Interface mutations in a nanobody designed against TcrX

The starting design was a 121-residue nanobody that sat against a largely helical face of TcrX, a putative transcriptional regulatory protein from Calidithermus. None of the binders was made or assayed, and all structures and binding effects are predictions. Residues are numbered sequentially along each chain, not by an antibody scheme.

Target sequence: MARVLIIEDGLMIQGYLRRVLRVAGFQVESVLSGEEGLKAVREYRPEVVILDYWLPGANGLTVLSQLKLERPGLPVILLTANDDPEVRREALALGADRFEVKPIDPQRLLDVVQGVLGTASG

Starting nanobody sequence: QVQLVESGGGLVQAGGSLRLSCAASGRTESIISTGWFRQAPGKEREFVAVVLIKSGGTDYAHSVKGRFTISRDNAKNTVYLQMNSLKPEDTAVYYCAVMVFMRGFEVEAYWGQGTQVTVSS

In CDR1, Ile32 rested on target Leu94 and Ser33 hydrogen-bonded to target Ser65. CDR2 lay across target Leu61, Thr62, Gln66 and Glu90, while CDR3 covered target Lys68, Leu69, Pro72 and Ala93. The framework also took part, with Phe37 against target Leu69 and Glu70, and Arg45 in a salt bridge with that glutamate. Each mutant was compared with the best design so far, called the reference, which was initially the starting design.

The first mutant changed phenylalanine 101 to leucine in CDR3, where the ring had packed on target Ala93. It won on predicted affinity and became the reference. Leu101 only grazed Ala93, while framework Arg45 gained a backbone hydrogen bond to target Arg42. An aromatic ring was evidently unnecessary here, although the local contacts did not explain the gain.

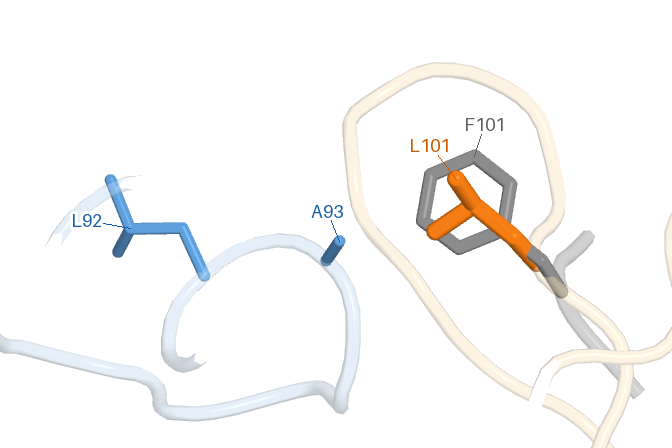
Phenylalanine 101 to leucine beside target Leu92 and Ala93, with the old side chain gray, the new one orange and target residues blue. Throughout, dashed lines are the polar contacts of just the one model drawn; some don't hold up in repeat predictions, and the text doesn't count them.

The next mutant combined isoleucine 32 to tyrosine with lysine 54 to tyrosine. Ile32 had packed on target Leu94, and Lys54 in CDR2 had been near the like-charged target Arg89. The modeled complex was strongly destabilized, and the nanobody could not be placed with confidence. The large rings may have crowded the interface, but their effects could not be separated.

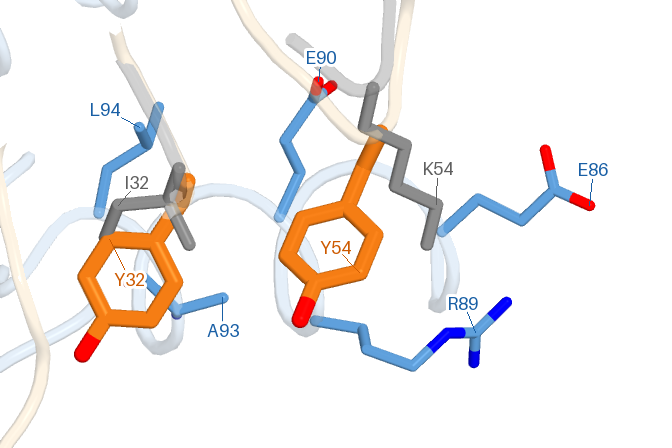
Isoleucine 32 to tyrosine and lysine 54 to tyrosine, with target Arg89, Glu90, Ala93 and Leu94.

In CDR2, valine 50 to histidine was paired with serine 55 to histidine. Val50 had rested on target Gln66, and Ser55 had hydrogen-bonded to target Glu90. Introducing the pair sharply lowered predicted affinity and left no reliable pose. One or both sites probably lacked room for an imidazole ring.

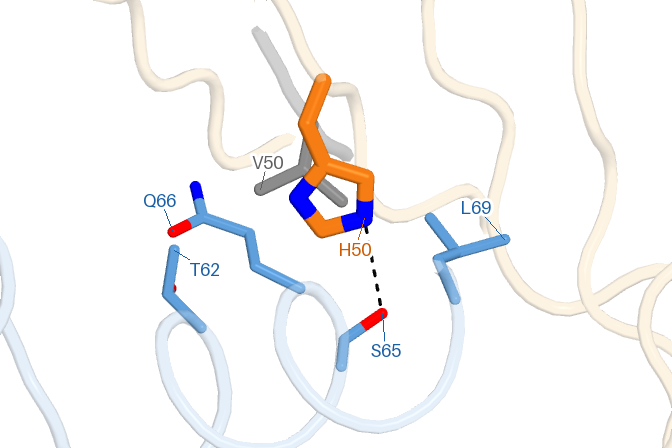
Valine 50 to histidine, with target Thr62, Ser65, Gln66 and Leu69.

Serine 55 to tyrosine was then combined with methionine 99 to arginine. Ser55 had bonded to target Glu90, and Met99 in CDR3 had lain among target Ser65, Lys68, Leu69 and Leu94. This mutant lost heavily on predicted affinity, and its placement was also uncertain. A positive charge among leucines and beside a lysine was a plausible cause, as was the bulk of the tyrosine.

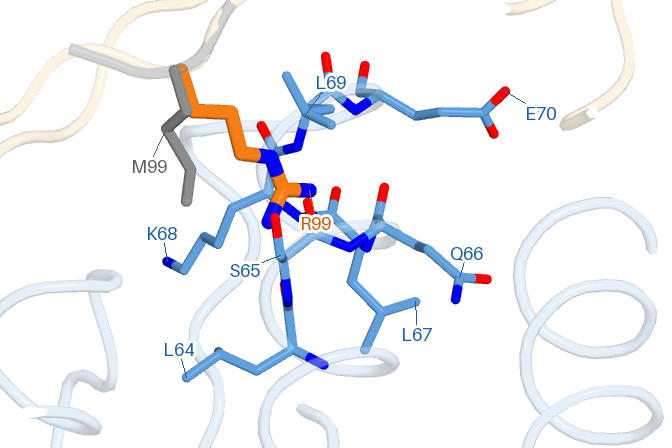
Methionine 99 to arginine, laid onto the reference pose, with target residues Leu64 to Glu70.

Serine 55 to asparagine altered only the residue bonded to target Glu90. The modeled complex was destabilized. Asn55 still hydrogen-bonded to Glu90, so the bond alone did not account for the preference. The shorter serine may have made it with better geometry.

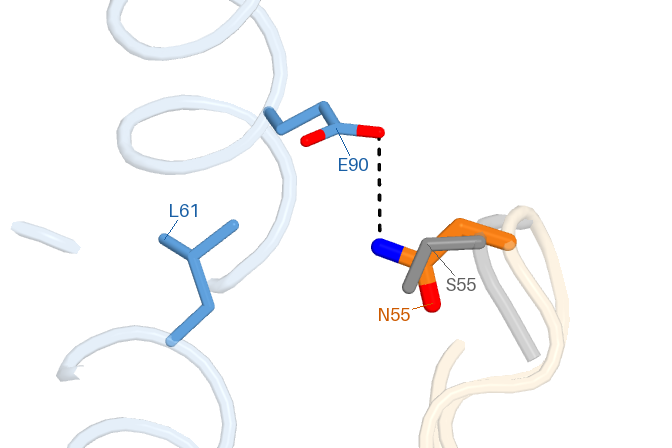
Serine 55 to asparagine, with target Leu61 and Glu90.

Serine 33 to alanine removed the CDR1 hydroxyl that had bonded to target Ser65. The mutation greatly lowered predicted affinity. Ala33 made only marginal contact with target Ser65 and Leu94, which suggested that this reference depended on the hydrogen bond.

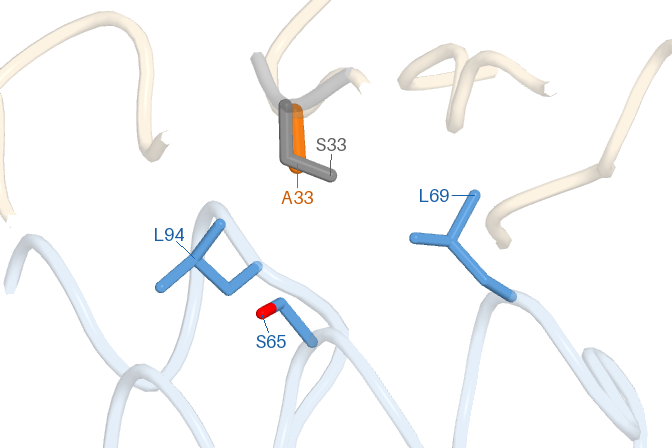
Serine 33 to alanine, with target Ser65, Leu69 and Leu94.

Serine 55 to arginine replaced the hydroxyl facing target Glu90 with a long, positively charged side chain. Against the reference, the mutant lost by a wide margin on predicted affinity. Arg55 nevertheless packed on Glu90 and formed salt bridges with it and target Glu86. As with asparagine, extra size probably carried a cost, which complementary charge did not repay.

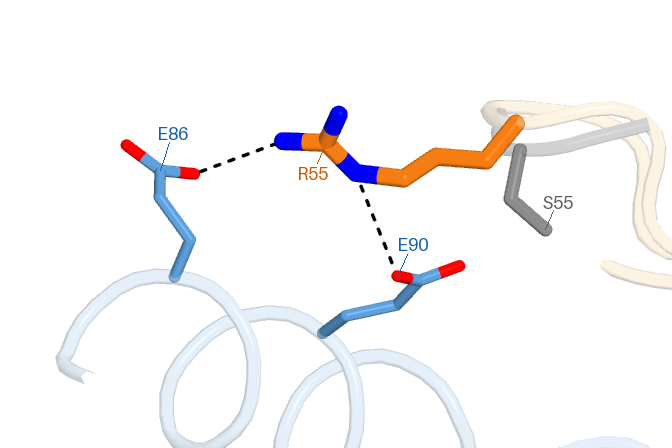
Serine 55 to arginine, with target Glu86 and Glu90.

Glycine 104 to threonine changed a CDR3 residue that had no persistent contact with the target. The modeled complex was essentially unaffected, and the reference was retained. Thr104 also stayed clear of the target, and the loop appeared to tolerate the branched side chain.

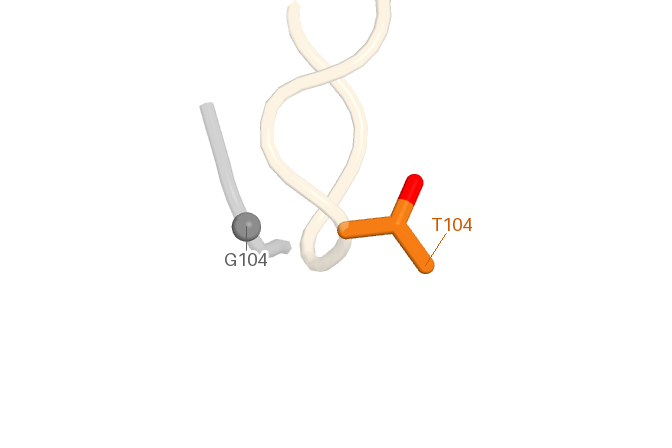
Glycine 104 to threonine, with no target residue near enough to be drawn.

Methionine 99 to leucine altered the residue lying among target Ser65, Lys68, Leu69 and Leu94. It raised predicted affinity and was carried forward with Leu101. Leu99 packed on Lys68 and Leu69 but no longer on Ser65 or Leu94. Leucine is less flexible than methionine and may have fitted this largely nonpolar patch at a lower entropic cost.

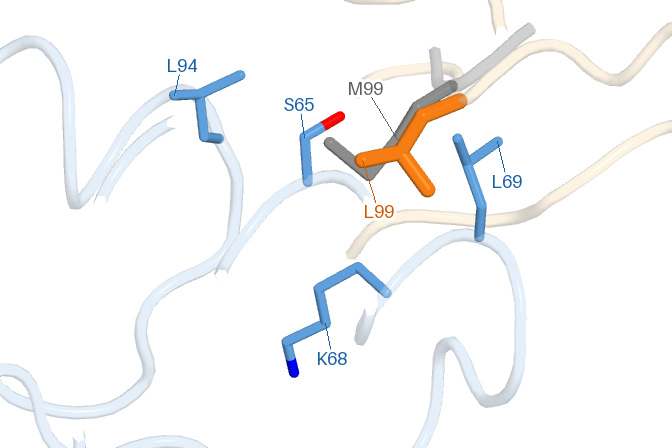
Methionine 99 to leucine, with target Ser65, Lys68, Leu69 and Leu94.

Isoleucine 53 to valine shortened a CDR2 side chain with no lasting target contact. The mutant tied on predicted affinity and was not kept. Val53 likewise stayed off the target, and added packing between framework Phe47 and target Leu38 brought no evident benefit.

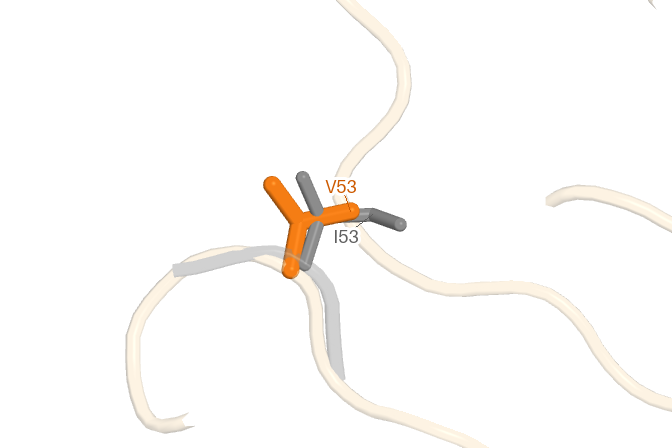
Isoleucine 53 to valine, with no target residue close enough to appear.

Lysine 54 to methionine was made together with alanine 109 to serine. Lys54 had no stable contact in this reference, and Ala109 in CDR3 had rested on target Leu69 and Pro72. The modeled complex was stabilized, and both mutations entered the reference. Met54 packed on target Arg89 and Glu90, while Ser109 stayed against Leu69 and hydrogen-bonded to its backbone. Binder Leu52 gained packing on Glu90, Ser55 gained a backbone hydrogen bond with it, and Leu99 reached target Leu94. Removing a positive charge near Arg89 and adding a small hydrogen-bond donor could each have helped, but neither mutation was modeled alone.

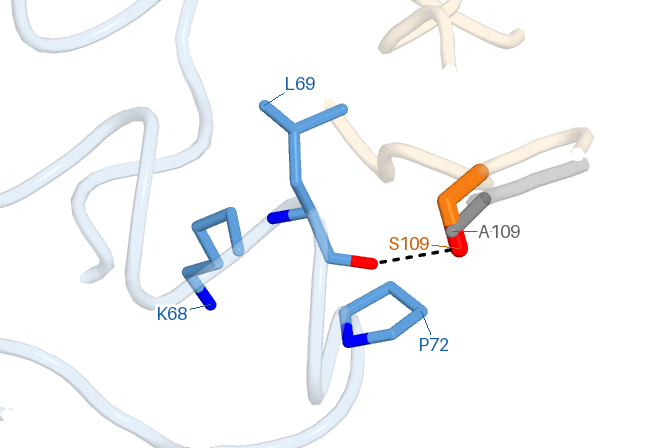
Alanine 109 to serine, with target Lys68, Leu69 and Pro72.

Serine 109 to tyrosine enlarged the residue that packed on target Leu69 and bonded to its backbone. This substantially lowered predicted affinity. Tyr109 lay on target Pro72 instead, and binder Val107 lost its packing on Lys68 and Pro72. Leu99 also shifted from target Leu94 toward Ser65. The ring seemed to displace CDR3 from a site that had accommodated alanine and serine.

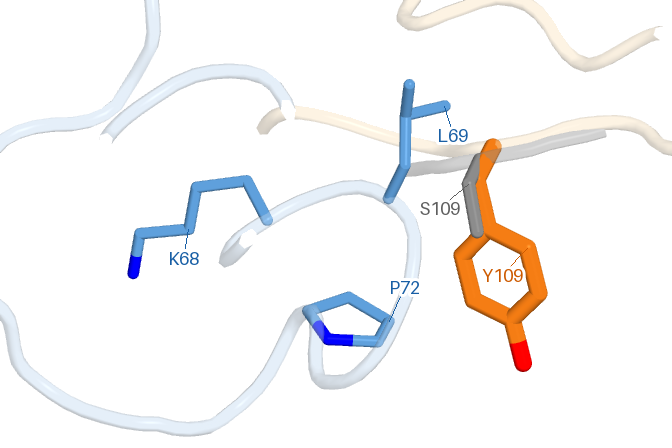
Serine 109 to tyrosine, with target Lys68, Leu69 and Pro72.

Serine 33 to alanine was next combined with glutamate 106 to arginine. Ser33 had bonded to target Ser65, whereas Glu106 in CDR3 had no regular target contact. The mutant tied with the reference on predicted affinity and was not adopted. Ala33 only brushed Ser65 and Leu94, Arg106 did not engage the target, and binder Val50 lost its packing on target Thr62. Either the arginine compensated indirectly or this reference relied less on Ser33.

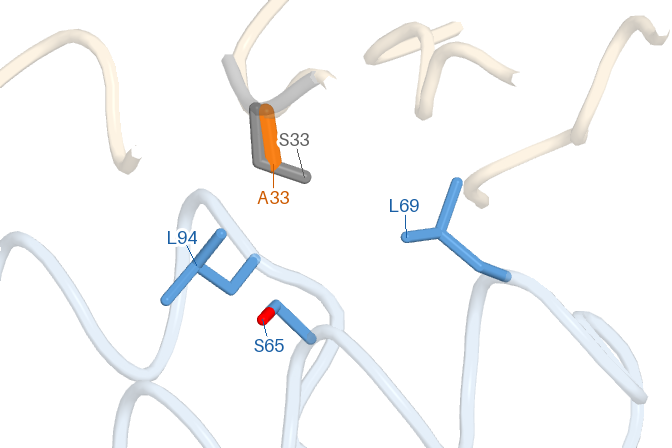
Serine 33 to alanine in the double mutant, with target Ser65, Leu69 and Leu94.

Glycine 57 to isoleucine in CDR2 was paired with glutamate 108 to aspartate in CDR3. Gly57 had made no sustained contact, and Glu108 had only grazed target Pro72. The modeled complex was about as stable as before, so the reference stood. Ile57 came lightly against target Asn59 and Thr62, and Asp108 still grazed Pro72. Both positions were probably too peripheral to matter much.

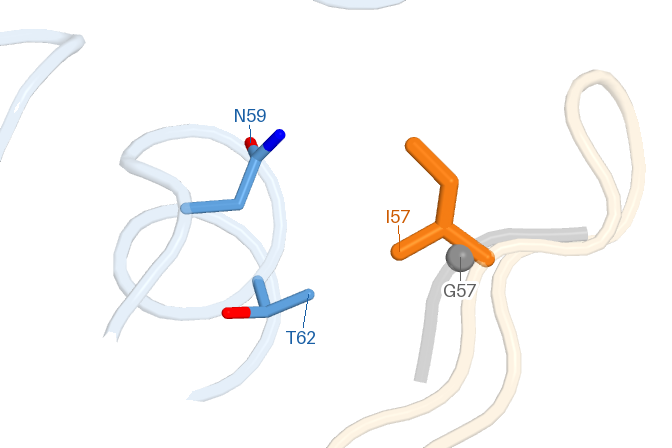
Glycine 57 to isoleucine, with target Asn59 and Thr62.

Isoleucine 32 to valine trimmed the CDR1 side chain that packed on target Ala93 and Leu94. The mutant kept about the same predicted affinity and did not replace the reference. Val32 contacted the same residues, suggesting that either branched aliphatic side chain could cover this patch.

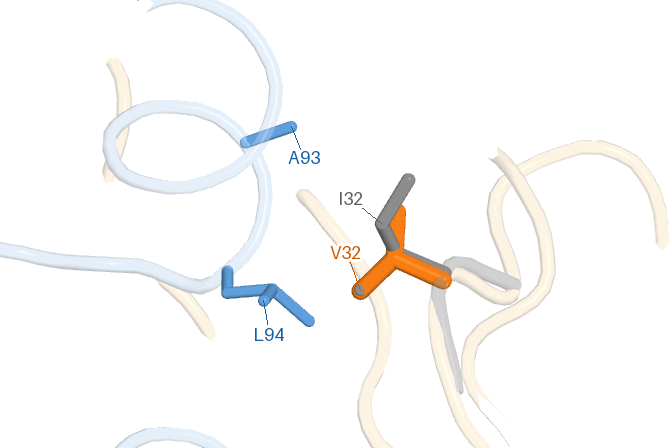
Isoleucine 32 to valine, with target Ala93 and Leu94.

Valine 107 to glutamate put a charge on the CDR3 residue that rested on target Lys68, Pro72 and Gly95. The mutant lost on predicted affinity. Glu107 formed a salt bridge with Lys68 and still packed on it and Pro72, but no longer reached Gly95. The ion pair probably did not offset the cost of partly burying a carboxylate in place of a nonpolar group.

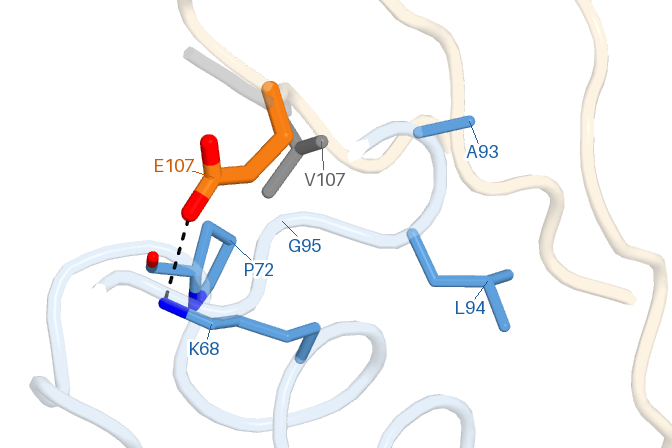
Valine 107 to glutamate, with target Lys68, Pro72, Leu94 and Gly95.

Serine 33 to alanine was then modeled alone in the current reference, again removing the bond to target Ser65. The predicted stability of the complex was essentially unchanged, and serine was retained. Ala33 made the same faint contacts with Ser65 and Leu94 as before, so Arg106 was not needed for this tolerance. The intervening mutations at binder positions 54, 99 and 109 had probably made the interface less dependent on this bond.

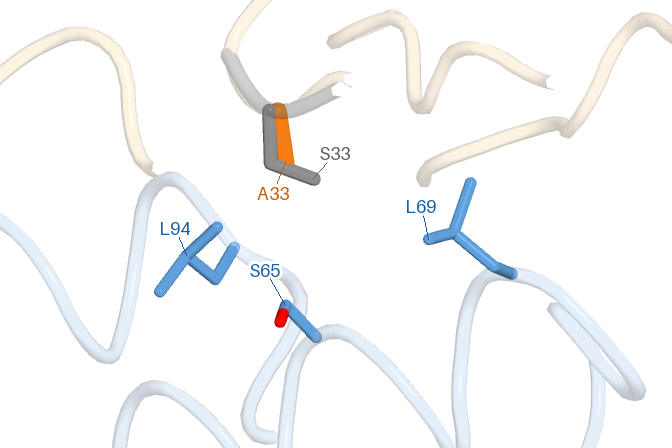
Serine 33 to alanine as a single mutation, with target Ser65, Leu69 and Leu94.

Isoleucine 32 to aspartate placed an acidic side chain where the binder had packed on target Ala93 and Leu94. It markedly lowered predicted affinity. Asp32 lay against target Thr62 instead, indicating a shifted pose. Since valine was tolerated, the likely cause was a charged group facing a hydrophobic patch.

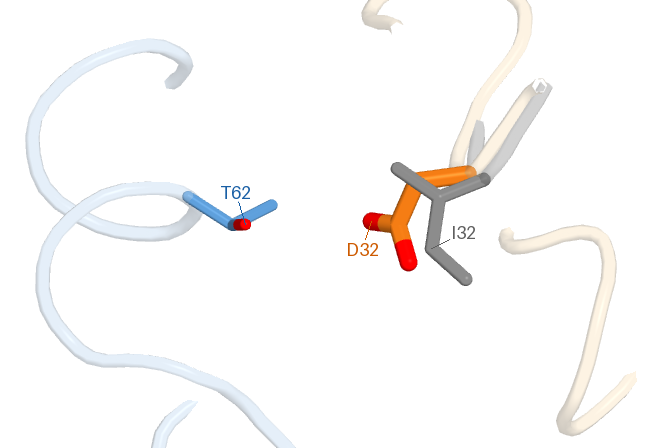
Isoleucine 32 to aspartate, with the reference laid onto the mutant's pose and target Thr62 drawn.

The best design overall carried lysine 54 to methionine, methionine 99 to leucine, phenylalanine 101 to leucine and alanine 109 to serine. Its predicted binding was far better than that of the starting design, and its interface was modeled with confidence.

Final nanobody sequence: QVQLVESGGGLVQAGGSLRLSCAASGRTESIISTGWFRQAPGKEREFVAVVLIMSGGTDYAHSVKGRFTISRDNAKNTVYLQMNSLKPEDTAVYYCAVLVLMRGFEVESYWGQGTQVTVSS

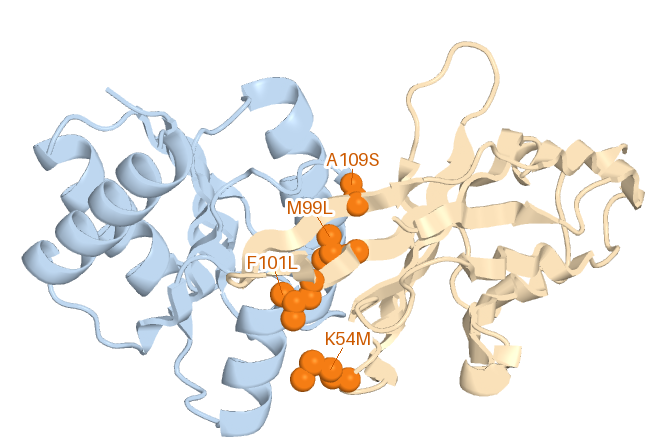
The final complex, with the target pale blue, the nanobody pale orange and side chains that differ from the start as orange spheres.

Overall, the predictions favored moderately sized aliphatic side chains over target Lys68, Leu69, Pro72, Ala93 and Leu94: isoleucine or valine at binder position 32, leucine at 99 and 101, and valine at 107. They favored small hydroxyl groups at the polar contacts, with Ser55 facing target Glu90 and Ser33 facing target Ser65, although the latter became dispensable. Met54 against target Arg89 and Glu90, and Ser109 at the target Leu69 backbone, were favored as a pair. Binder Phe37, Arg45, Phe47, Leu52 and Asp59 also carried the interface but were never varied, while positions 53, 57, 104, 106 and 108 tolerated the changes tried.

The models disfavored larger residues at binder positions 55 and 109 and acidic residues at 32 and 107. Tyrosine at 32 or 54, histidine at 50 and arginine at 99 were suspect, but appeared only in double mutants. On this face of TcrX, the predictions favored compact, well-fitting side chains over longer ones that added salt bridges.